# Mutants of a Nanobody Facing a PqqD Family Chaperone

The target is the PqqD family chaperone of lasso peptide biosynthesis from Paenibacillus rhizovicinus, and the binder is a nanobody.

Target sequence: MSAERFHVKDRIVRSNELLASDMNGEKVLMSVKNGKYYNLGTIGGRIWELIERPASMERIVETLLEEFSVDESACLAQVTAFMTHLHRESLVQRFDVDSE

Starting binder sequence: QVQLVESGGGLVQAGDSLRLACAASGITISSYAMGWFRQAPGKEREYIARIASDDDYTYYADSVKGRYTISRDNAKNTAYLQMNSLKPEDTANYYCAASQNIFAFLIPEEMKYWGQGTQVTVSS

The two are predicted to dock like this:
């Protein structure tokens, strides 16, 4: 359980074979594998854009703090929870340089 | 048709404990992030606690960390806020909130559902 939680230096990238559409500035993902739709909202959609290529949790949070007027500790907590959820849904994965 | 109903507020003395409950109807809270805000007189609304939908990962604001515990009982469709070691500065209206978008707690304009609030008053 705790080994699945992301840390600030973890690098994250999208899983393959997902479809995305933009609905009024909110990104919606479809996972055929899971048979589910995921409405990411404004910030979640922005995070999805940021992880098109591998990005660290730290860089993601830094970018959000520059683009949104949000509290830093709350932002880190919400991003961590969000990424943990996406990982459990197989929508993202840890990027490991050695296993490229 | 979706309702979040807070209860458990009241007048207590400094050092006391209270447990707030947020009973939901019209949604199944197991698929929602549940959280609490508070608003003291003359102050802006403060995001104070949140429990995530699937791994119960929690957030607490520094002002309440170590004294408050958020939890949920999915069978009762109810979220809870246990408040210990209460101080006069904890006096506020406490609001339950729910969203499937966890970032609504950072951008309250995106919050899907709000409760009506319950008053907590802590006398010295």
């Amino acid at each position: 359980m705790s080994a699945e939680r992301f840390h600030v230096k973890d690098r994250i990238v999208r899983s393959n074979e997902l479809l995305a559409s933009d609905m009024n500035g909110e990104k919606v993902l479809m996972s055929v594998k899971n048979g589910k739709y995921y409405n990411l909202g404004t910030i979640g959609g922005r995070i999805w854009e940021l992880i098109e290529r591998p990005a660290s949790m730290e860089r993601i949070v830094e970018t959000l703090l520059e683009e949104f007027s949000v509290d830093e500790s709350a932002c880190l907590a919400q991003v961590t929870a969000f990424m943990t959820h996406l990982h459990r849904e197989s929508l993202v994965q840890r990027f490991d340089v050695d296993s490229e | 048709q979706v309702q979040l109903v807070e209860s458990g507020g009241g007048l207590v003395q400094a050092g006391d404990s209270l447990r707030l409950a947020c009973a939901a109807s019209g949604i199944t809270i197991s698929s929602y992030a549940m959280g609490w805000f508070r608003q003291a007189p003359g102050k802006e609304r403060e995001y104070i606690a949140r429990i995530a939908s699937d791994d119960d990962y929690t957030y607490y604001a520094d002002s309440v960390k170590g004294r408050y515990t958020i939890s949920r009982d999915n069978a009762k469709n109810t979220a809870y806020l246990q408040m210990n070691s209460l101080k006069p500065e904890d006096t506020a209206n406490y609001y339950c909130a729910a969203s499937q978008n966890i970032f609504a707690f950072l951008i309250p304009e995106e919050m899907k559902y709000w409760g009506q609030g319950t008053q907590v008053t802590v006398s010295s």

Everything below is computed, not measured: the structures are models, and each outcome is decided by an interface score from a structure prediction model, not by an assay. Residues are numbered sequentially along each chain as shown, not by an antibody scheme.

## The end of CDR3

If E110S is applied to the starting design, the first running best, binding is predicted to go down. E110 sits late in the binder's CDR3 and hydrogen-bonds to T42 of the target. S110 keeps no steady contact there, probably because serine's side chain is shorter and uncharged. Changes appear in CDR2 as well: D54 loses its hydrogen bond and packing with the target's H85, while Y57 leaves A81 and engages R88. The substitution is not carried forward, so E110 stays.

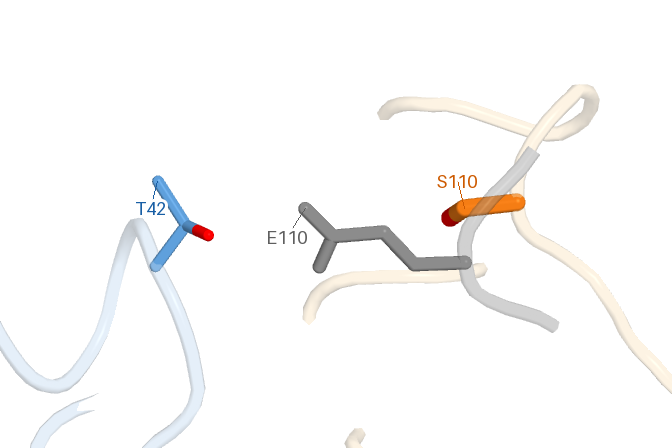
E110S with the target's T42; in this and later close-ups the old side chain is gray, the new one orange and the target's residues blue. Only one of the repeated predictions is pictured each time, with dashes for its possible hydrogen bonds; the discussion ignores those that don't recur across predictions.

## Position 50 in CDR2

R50Y in the binder is expected to raise affinity for the target. R50, in CDR2, makes a hydrogen bond to the target's Q78; Y50 gives that up and rests against the same residue instead. Nearby, Y57 gains a hydrogen bond to the backbone of A77 and I102 reaches A81, although D54 no longer packs against H85. A plausible reading is that broad, uncharged surface suits this spot better than a charged side chain. The mutant becomes the running best, and Y50 is carried forward.

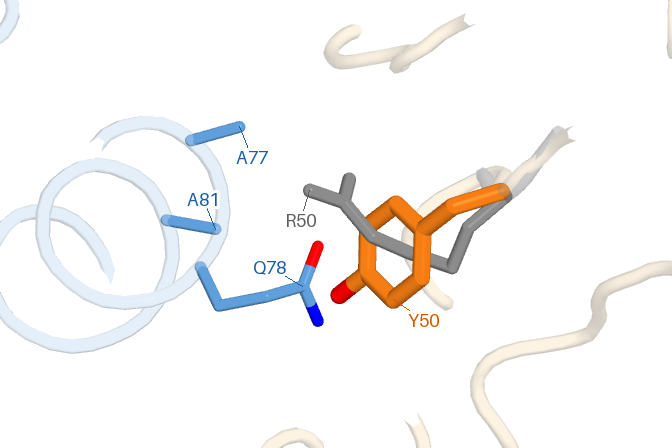
R50Y with the target's A77, Q78 and A81.

What happens to binding with Y50K is that it is predicted to go down sharply. In the running best, Y50 lies against the target's Q78. With lysine the model settles on no reliable placement for the binder, so there are no contacts to compare. The likely difficulty is a positive charge where an uncharged ring has been, which agrees with the gain seen when arginine left this position. Y50 is retained.

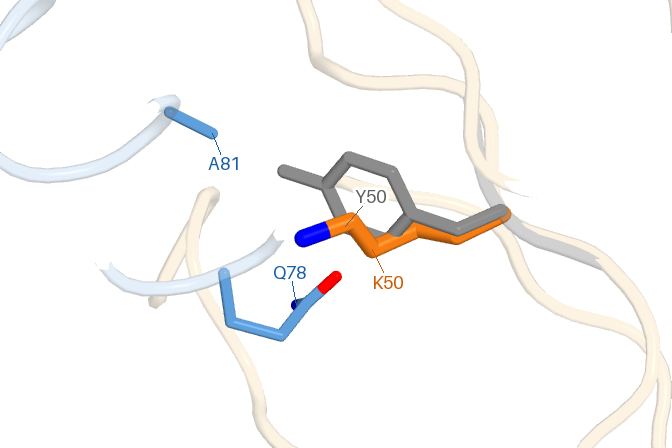
Y50K, laid onto the earlier design's pose, with the target's Q78 and A81.

The model says Y50L leaves the interface with the target intact, with predicted binding about the same as the running best. L50 covers the target's Q78 just as Y50 does. Around it, D54 regains packing against H85 and I102 loses A81. Leucine has neither ring nor hydroxyl, so uncharged bulk may be enough at this position. With no gain to justify a change, the running best keeps Y50.

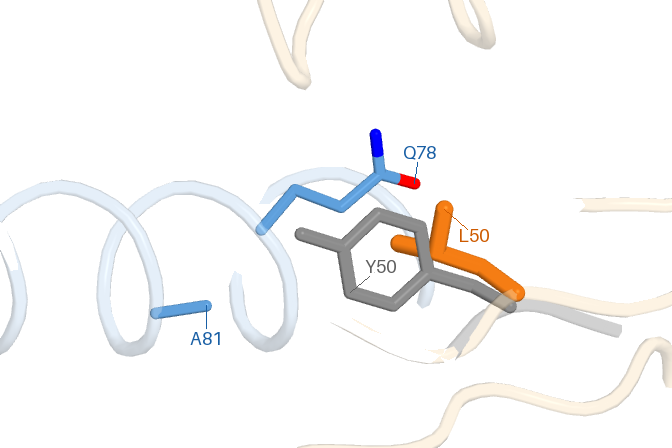
Y50L with the target's Q78 and A81.

## The CDR3 loop on the target's helices

If F103Y and L106V are applied together, binding is predicted to go down steeply. Both positions are in CDR3. F103 is buried among the target's I43, G44, I47, Q78, V79 and F82, and L106 covers I43, A74, C75 and Q78. In the mutant the binder shifts: Y103 touches Q78, A81 and F82, while V106 keeps only Q78, which it also meets through a backbone hydrogen bond. Framework residue Y47 loses A74 and Q78, and D54 ends up near E89, a like charge. Lost nonpolar contact is a reasonable explanation, but the two substitutions cannot be separated here. Neither is kept.

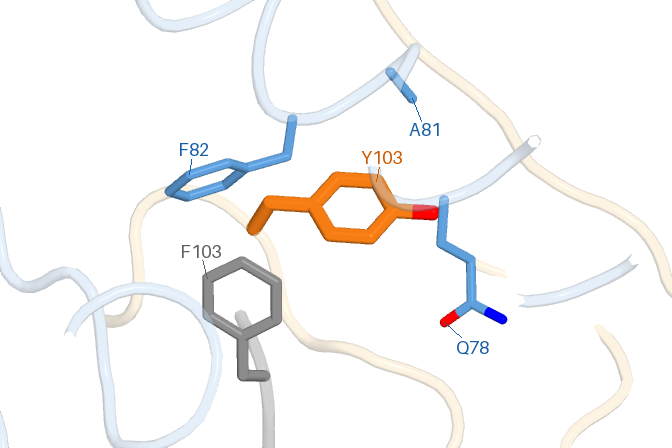
F103Y, from the mutant that also carries L106V, with the old binder laid onto the new pose and the target's Q78, A81 and F82 drawn.

Y50T with F103Y is expected to lower affinity for the target by a large margin. T50 has no steady contact, where Y50 had Q78. Y103 leaves the hydrophobic group around the target's I43 and I47 altogether; in a different pose it hydrogen-bonds to K36 and lies against Y38, H85 and E89. The added hydroxyl may make tyrosine less at home in a nonpolar pocket, though the change at position 50 could contribute just as much. The running best is unchanged, with Y50 and F103.

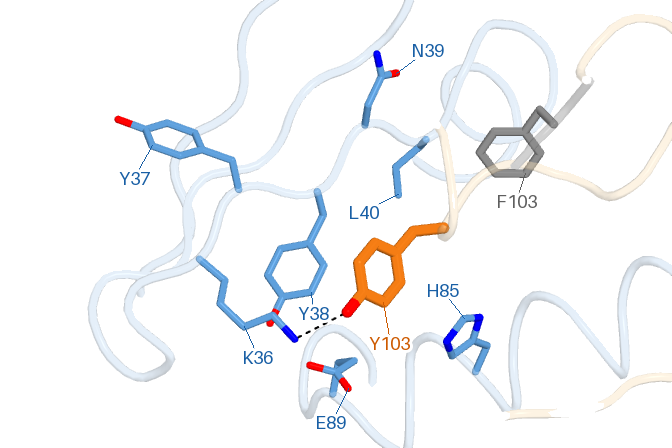
F103Y, from the mutant that also carries Y50T, with the old binder laid onto the new pose and the target's K36, Y37, Y38, N39, L40, H85 and E89 drawn.

## Position 59 and its CDR3 neighbours

What happens to binding with Y59D is that it is predicted to fall a long way. Y59, toward the end of CDR2, packs against the target's A74 and A77. With aspartate the binder has no dependable placement, so the new contacts cannot be read. The simplest inference is that a small, negatively charged side chain is a poor match for two alanines. Y59 stays.

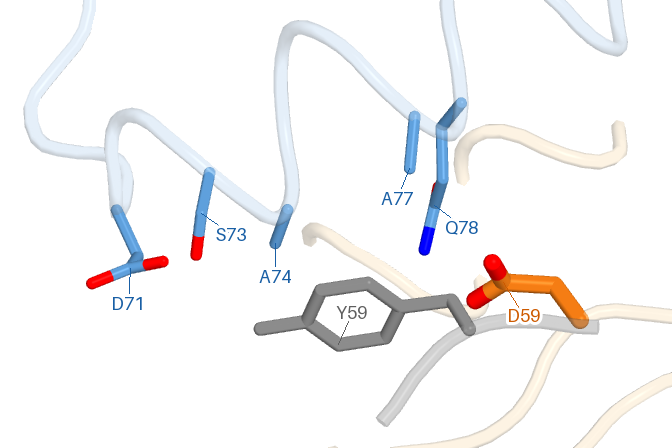
Y59D with the target's D71, S73, A74, A77 and Q78.

The model says Y50W with N101L greatly weakens the interface with the target. Y50 starts on the target's Q78, while N101, in CDR3, only grazes N39, L40 and G41. Neither W50 nor L101 is placed with any confidence, so the contacts do not explain the result. Tryptophan is aromatic and uncharged, like tyrosine, but larger; whether its size, the leucine or the pairing is at fault remains open. Both substitutions are dropped.

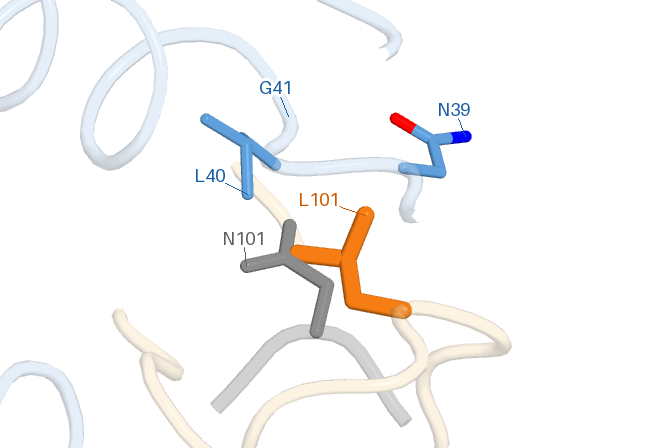
N101L, from the mutant that also carries Y50W, with the target's N39, L40 and G41.

If Y59K is applied to the binder, binding is predicted to go down sharply. The residue being replaced is again the tyrosine that covers the target's A74 and A77, and again the model finds no trustworthy placement. Lysine is long enough to reach but carries a positive charge. As aspartate has the opposite charge and a similar outcome, charge of either sign seems unwelcome against this nonpolar patch. Y59 remains in the running best.

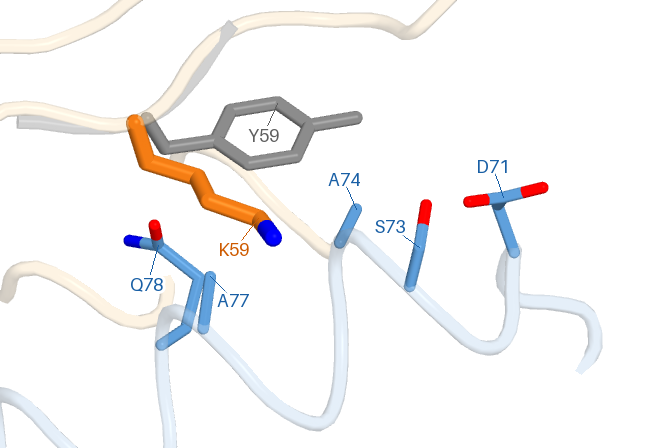
Y59K, laid onto the earlier design's pose, with the target's D71, S73, A74, A77 and Q78.

Y50R with L106G is expected to lower affinity for the target severely. Arginine returns to position 50, and glycine removes the whole side chain that L106 places over the target's I43, A74, C75 and Q78. No confident arrangement results, so there are no new contacts to examine. Loss of the leucine's nonpolar bulk is a likely contributor, but the arginine arrives with it and the effects cannot be divided. Neither substitution is carried forward.

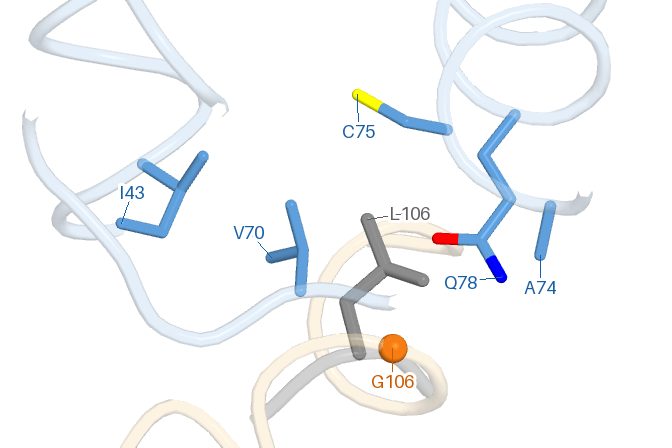
L106G, from the mutant that also carries Y50R, with the target's I43, V70, A74, C75 and Q78.

What happens to binding with Y59F and F103M together is that it is predicted to go up. F59 keeps the target's A74 and A77 and adds S73. M103 holds I43, I47, Q78, V79 and F82, giving up only G44. Elsewhere Y50 reaches A81, I102 reaches H85, and D54 makes a backbone hydrogen bond to R88, while I107 loses F68. Both new side chains are nonpolar, which fits their surroundings, but the gain belongs to the pair. The mutant becomes the running best, carrying Y50, F59 and M103.

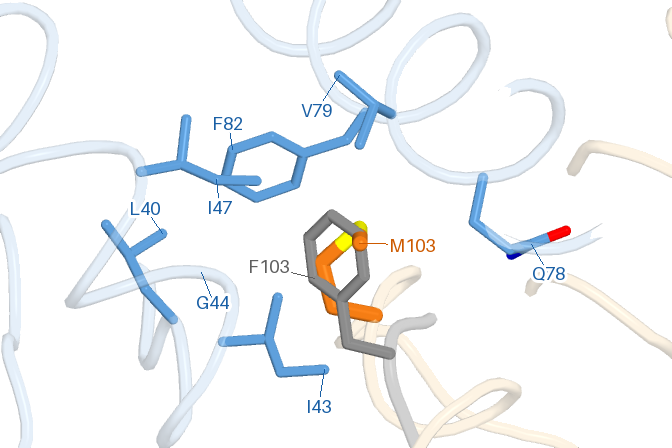
F103M, from the mutant that also carries Y59F, with the target's L40, I43, G44, I47, Q78, V79 and F82.

## The acidic and aromatic stretch of CDR2

The model says D54E strongly weakens the interface with the target. In the running best, D54 hydrogen-bonds to the target's H85 and forms a salt bridge with R88, helped by its backbone hydrogen bond to R88. E54 pairs with K36 instead. Y47 and Y50 lose contacts with A74 and Q78, and D55 comes near E89, a like charge. Glutamate keeps the negative charge but is longer, so length appears to matter here as well as charge. D54 is kept.

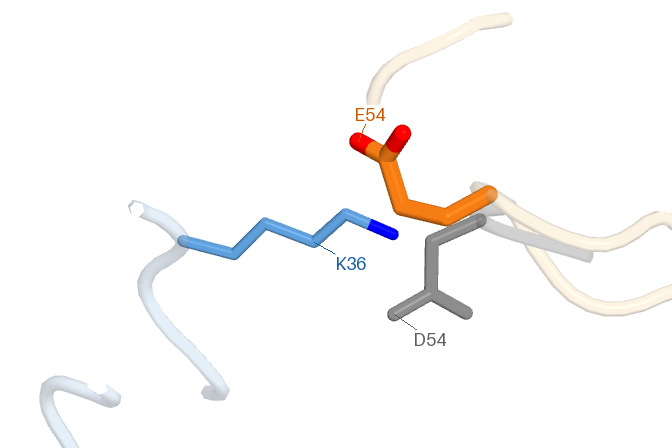
D54E, with the old binder laid onto the new pose and the target's K36 drawn.

If Y57E is applied to the binder, binding is predicted to go down by a large amount. Y57 touches the target's R5, A77, T80 and A81, and its side chain hydrogen-bonds to the backbone of A77. Glutamate might look suited to the positive R5, yet the model gives it no reliable position. It has no aromatic surface to cover the alanines, which may outweigh any attraction to the arginine. Y57 stays.

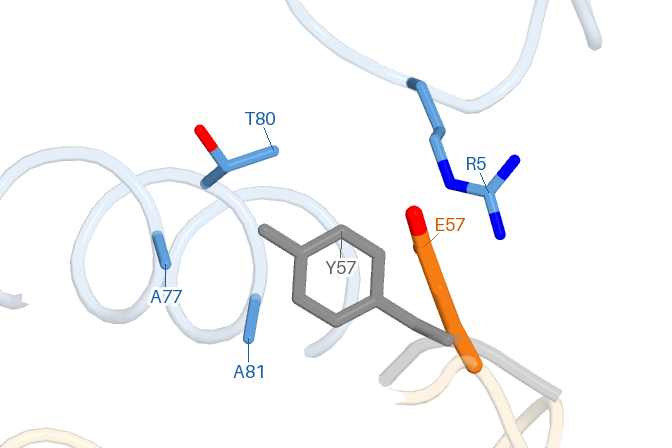
Y57E, laid onto the earlier design's pose, with the target's R5, A77, T80 and A81.

Y50R with F59Y is expected to lower affinity for the target markedly. Both residues return to those of the starting design, while M103 remains. R50 recovers a hydrogen bond to the target's Q78 but loses the packing on Q78 and A81; Y59 keeps A74 and A77 but not S73. D54 loses its backbone hydrogen bond to R88, and Y57 lets go of A77. The polar bond evidently does not compensate in the prediction, though the share of each substitution is unknown. F59 and Y50 are retained.

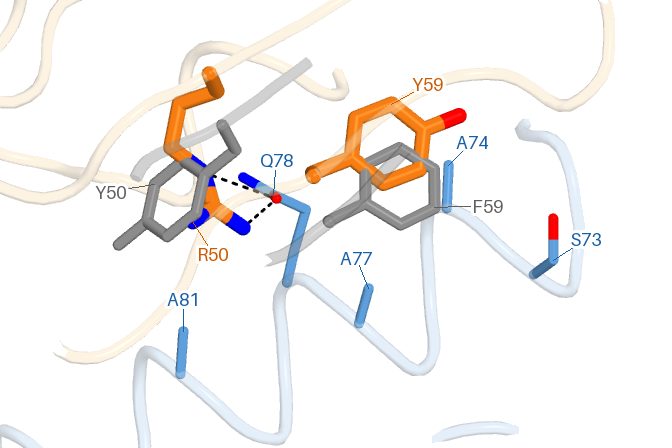
F59Y and Y50R with the target's S73, A74, A77, Q78 and A81.

What happens to binding with Y57M and I107H is that it is predicted to drop far below the running best. M57 leaves the target's R5, A77, T80 and A81 for H85 and R88. In CDR3, H107 keeps I43 but loses T42. The whole binder shifts, costing Y47 and Y50 their contacts with A74 and Q78 and leaving D54 between K36, which it pairs with, and the like-charged E89. Methionine lacks tyrosine's ring and hydroxyl, a possible cause, but histidine's part is not isolated. Both substitutions are rejected.

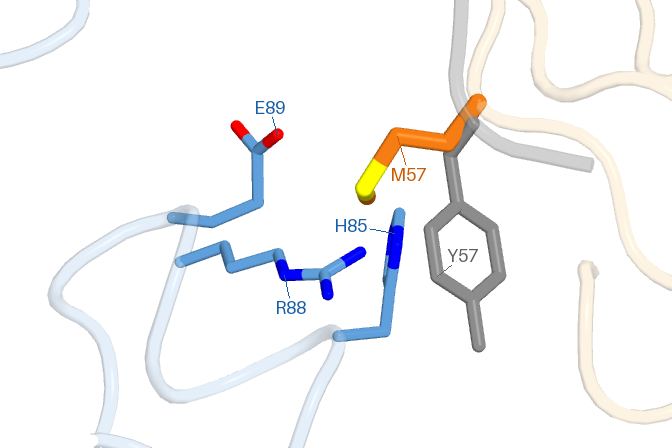
Y57M, from the mutant that also carries I107H, with the old binder laid onto the new pose and the target's H85, R88 and E89 drawn.

## Positions 106 and 107, and the CDR2 aromatic

The model says L106V with I107T drastically weakens the interface with the target. L106 covers the target's I43, A74, C75 and Q78, and I107 lies beside T42 and I43. In the mutant the binder takes a different pose, in which neither V106 nor T107 has a steady contact. Both replacements are smaller, and threonine is also more polar, so lost nonpolar cover is a fair inference for the pair. L106 and I107 remain.

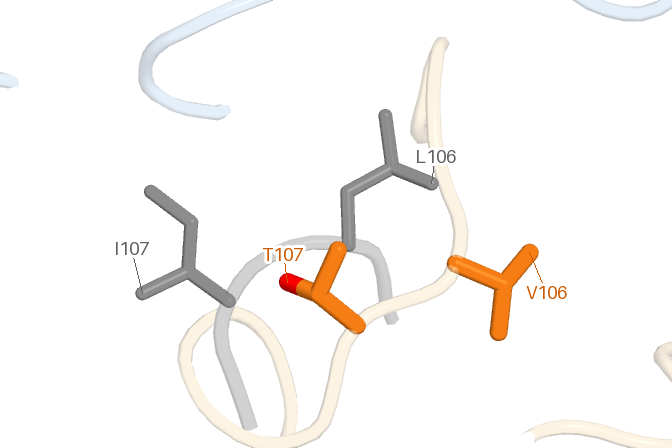
L106V and I107T, with the old binder laid onto the new pose; no target residue is close enough to be drawn.

If L106V is applied alone, binding is still predicted to go down sharply. V106 merely brushes the target's Q78, and the binder shifts. Y47 loses A74 and Q78, while D56 and Y57 pick up R88 without making good the loss. Valine is nonpolar like leucine but shorter, so reach seems to be what is missing. This mutant shows that L106V is damaging by itself in the prediction, without help from a second substitution. L106 stays.

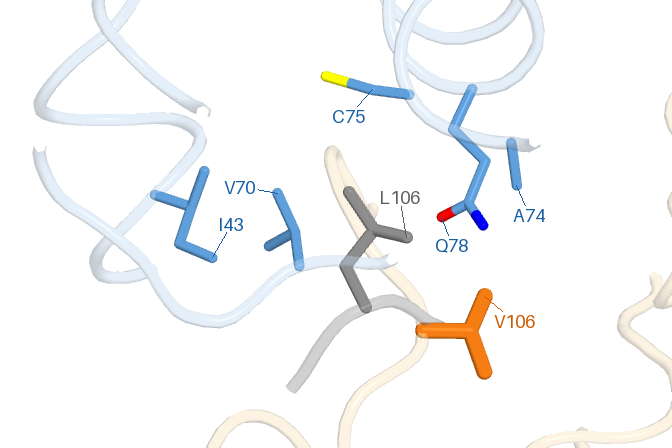
L106V with the target's I43, V70, A74, C75 and Q78.

F59M in the binder is expected to lower affinity for the target substantially. F59 lies against the target's S73, A74 and A77; M59 keeps only A77. Y47 and Y50 lose some of their contacts with A74, Q78 and A81, and D54 moves close to E89, a like charge. Methionine is nonpolar too, so the flat aromatic ring is probably what this position needs. F59 is kept, and the running best stands.

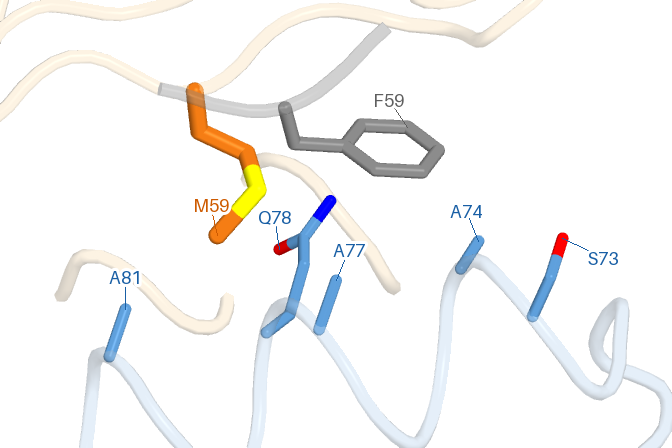
F59M with the target's S73, A74, A77, Q78 and A81.

## The final design and what the target wants

The overall best is the starting design with R50Y, Y59F and F103M, and its predicted binding is far better than the start's.

Final binder sequence: QVQLVESGGGLVQAGDSLRLACAASGITISSYAMGWFRQAPGKEREYIAYIASDDDYTFYADSVKGRYTISRDNAKNTAYLQMNSLKPEDTANYYCAASQNIMAFLIPEEMKYWGQGTQVTVSS

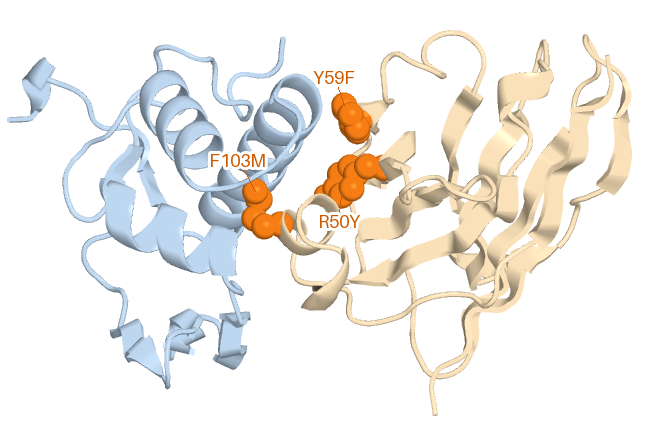
The whole final complex, with the target pale blue, the binder pale orange, and the side chains that differ from the start shown as orange spheres.

The predictions favor a binder that covers the nonpolar helix surface of this target and places acids beside its basic residues. In CDR3, position 106 wants leucine: valine alone is too short. Position 103 favors a nonpolar side chain, phenylalanine or methionine, among I43, I47, V79 and F82; tyrosine fares badly there, though only in company with other substitutions. I107 also adds nonpolar contact, but its replacements were never tested alone.

In CDR2, position 59 calls for an aromatic ring against A74 and A77, and aspartate, lysine and methionine each fail in the predictions. Position 50 accepts tyrosine or leucine over Q78, while lysine is best avoided; arginine is also disfavored, and threonine and tryptophan remain unresolved because they came with other changes. Position 57 favors tyrosine over glutamate, with methionine doubtful.

Charge helps where it meets a partner. D54 suits H85 and R88, and even glutamate is a poor substitute. E110 suits T42 better than serine does. The broader lesson is to match nonpolar surface with side chains of the right size and shape, and to keep charges off the alanine patch.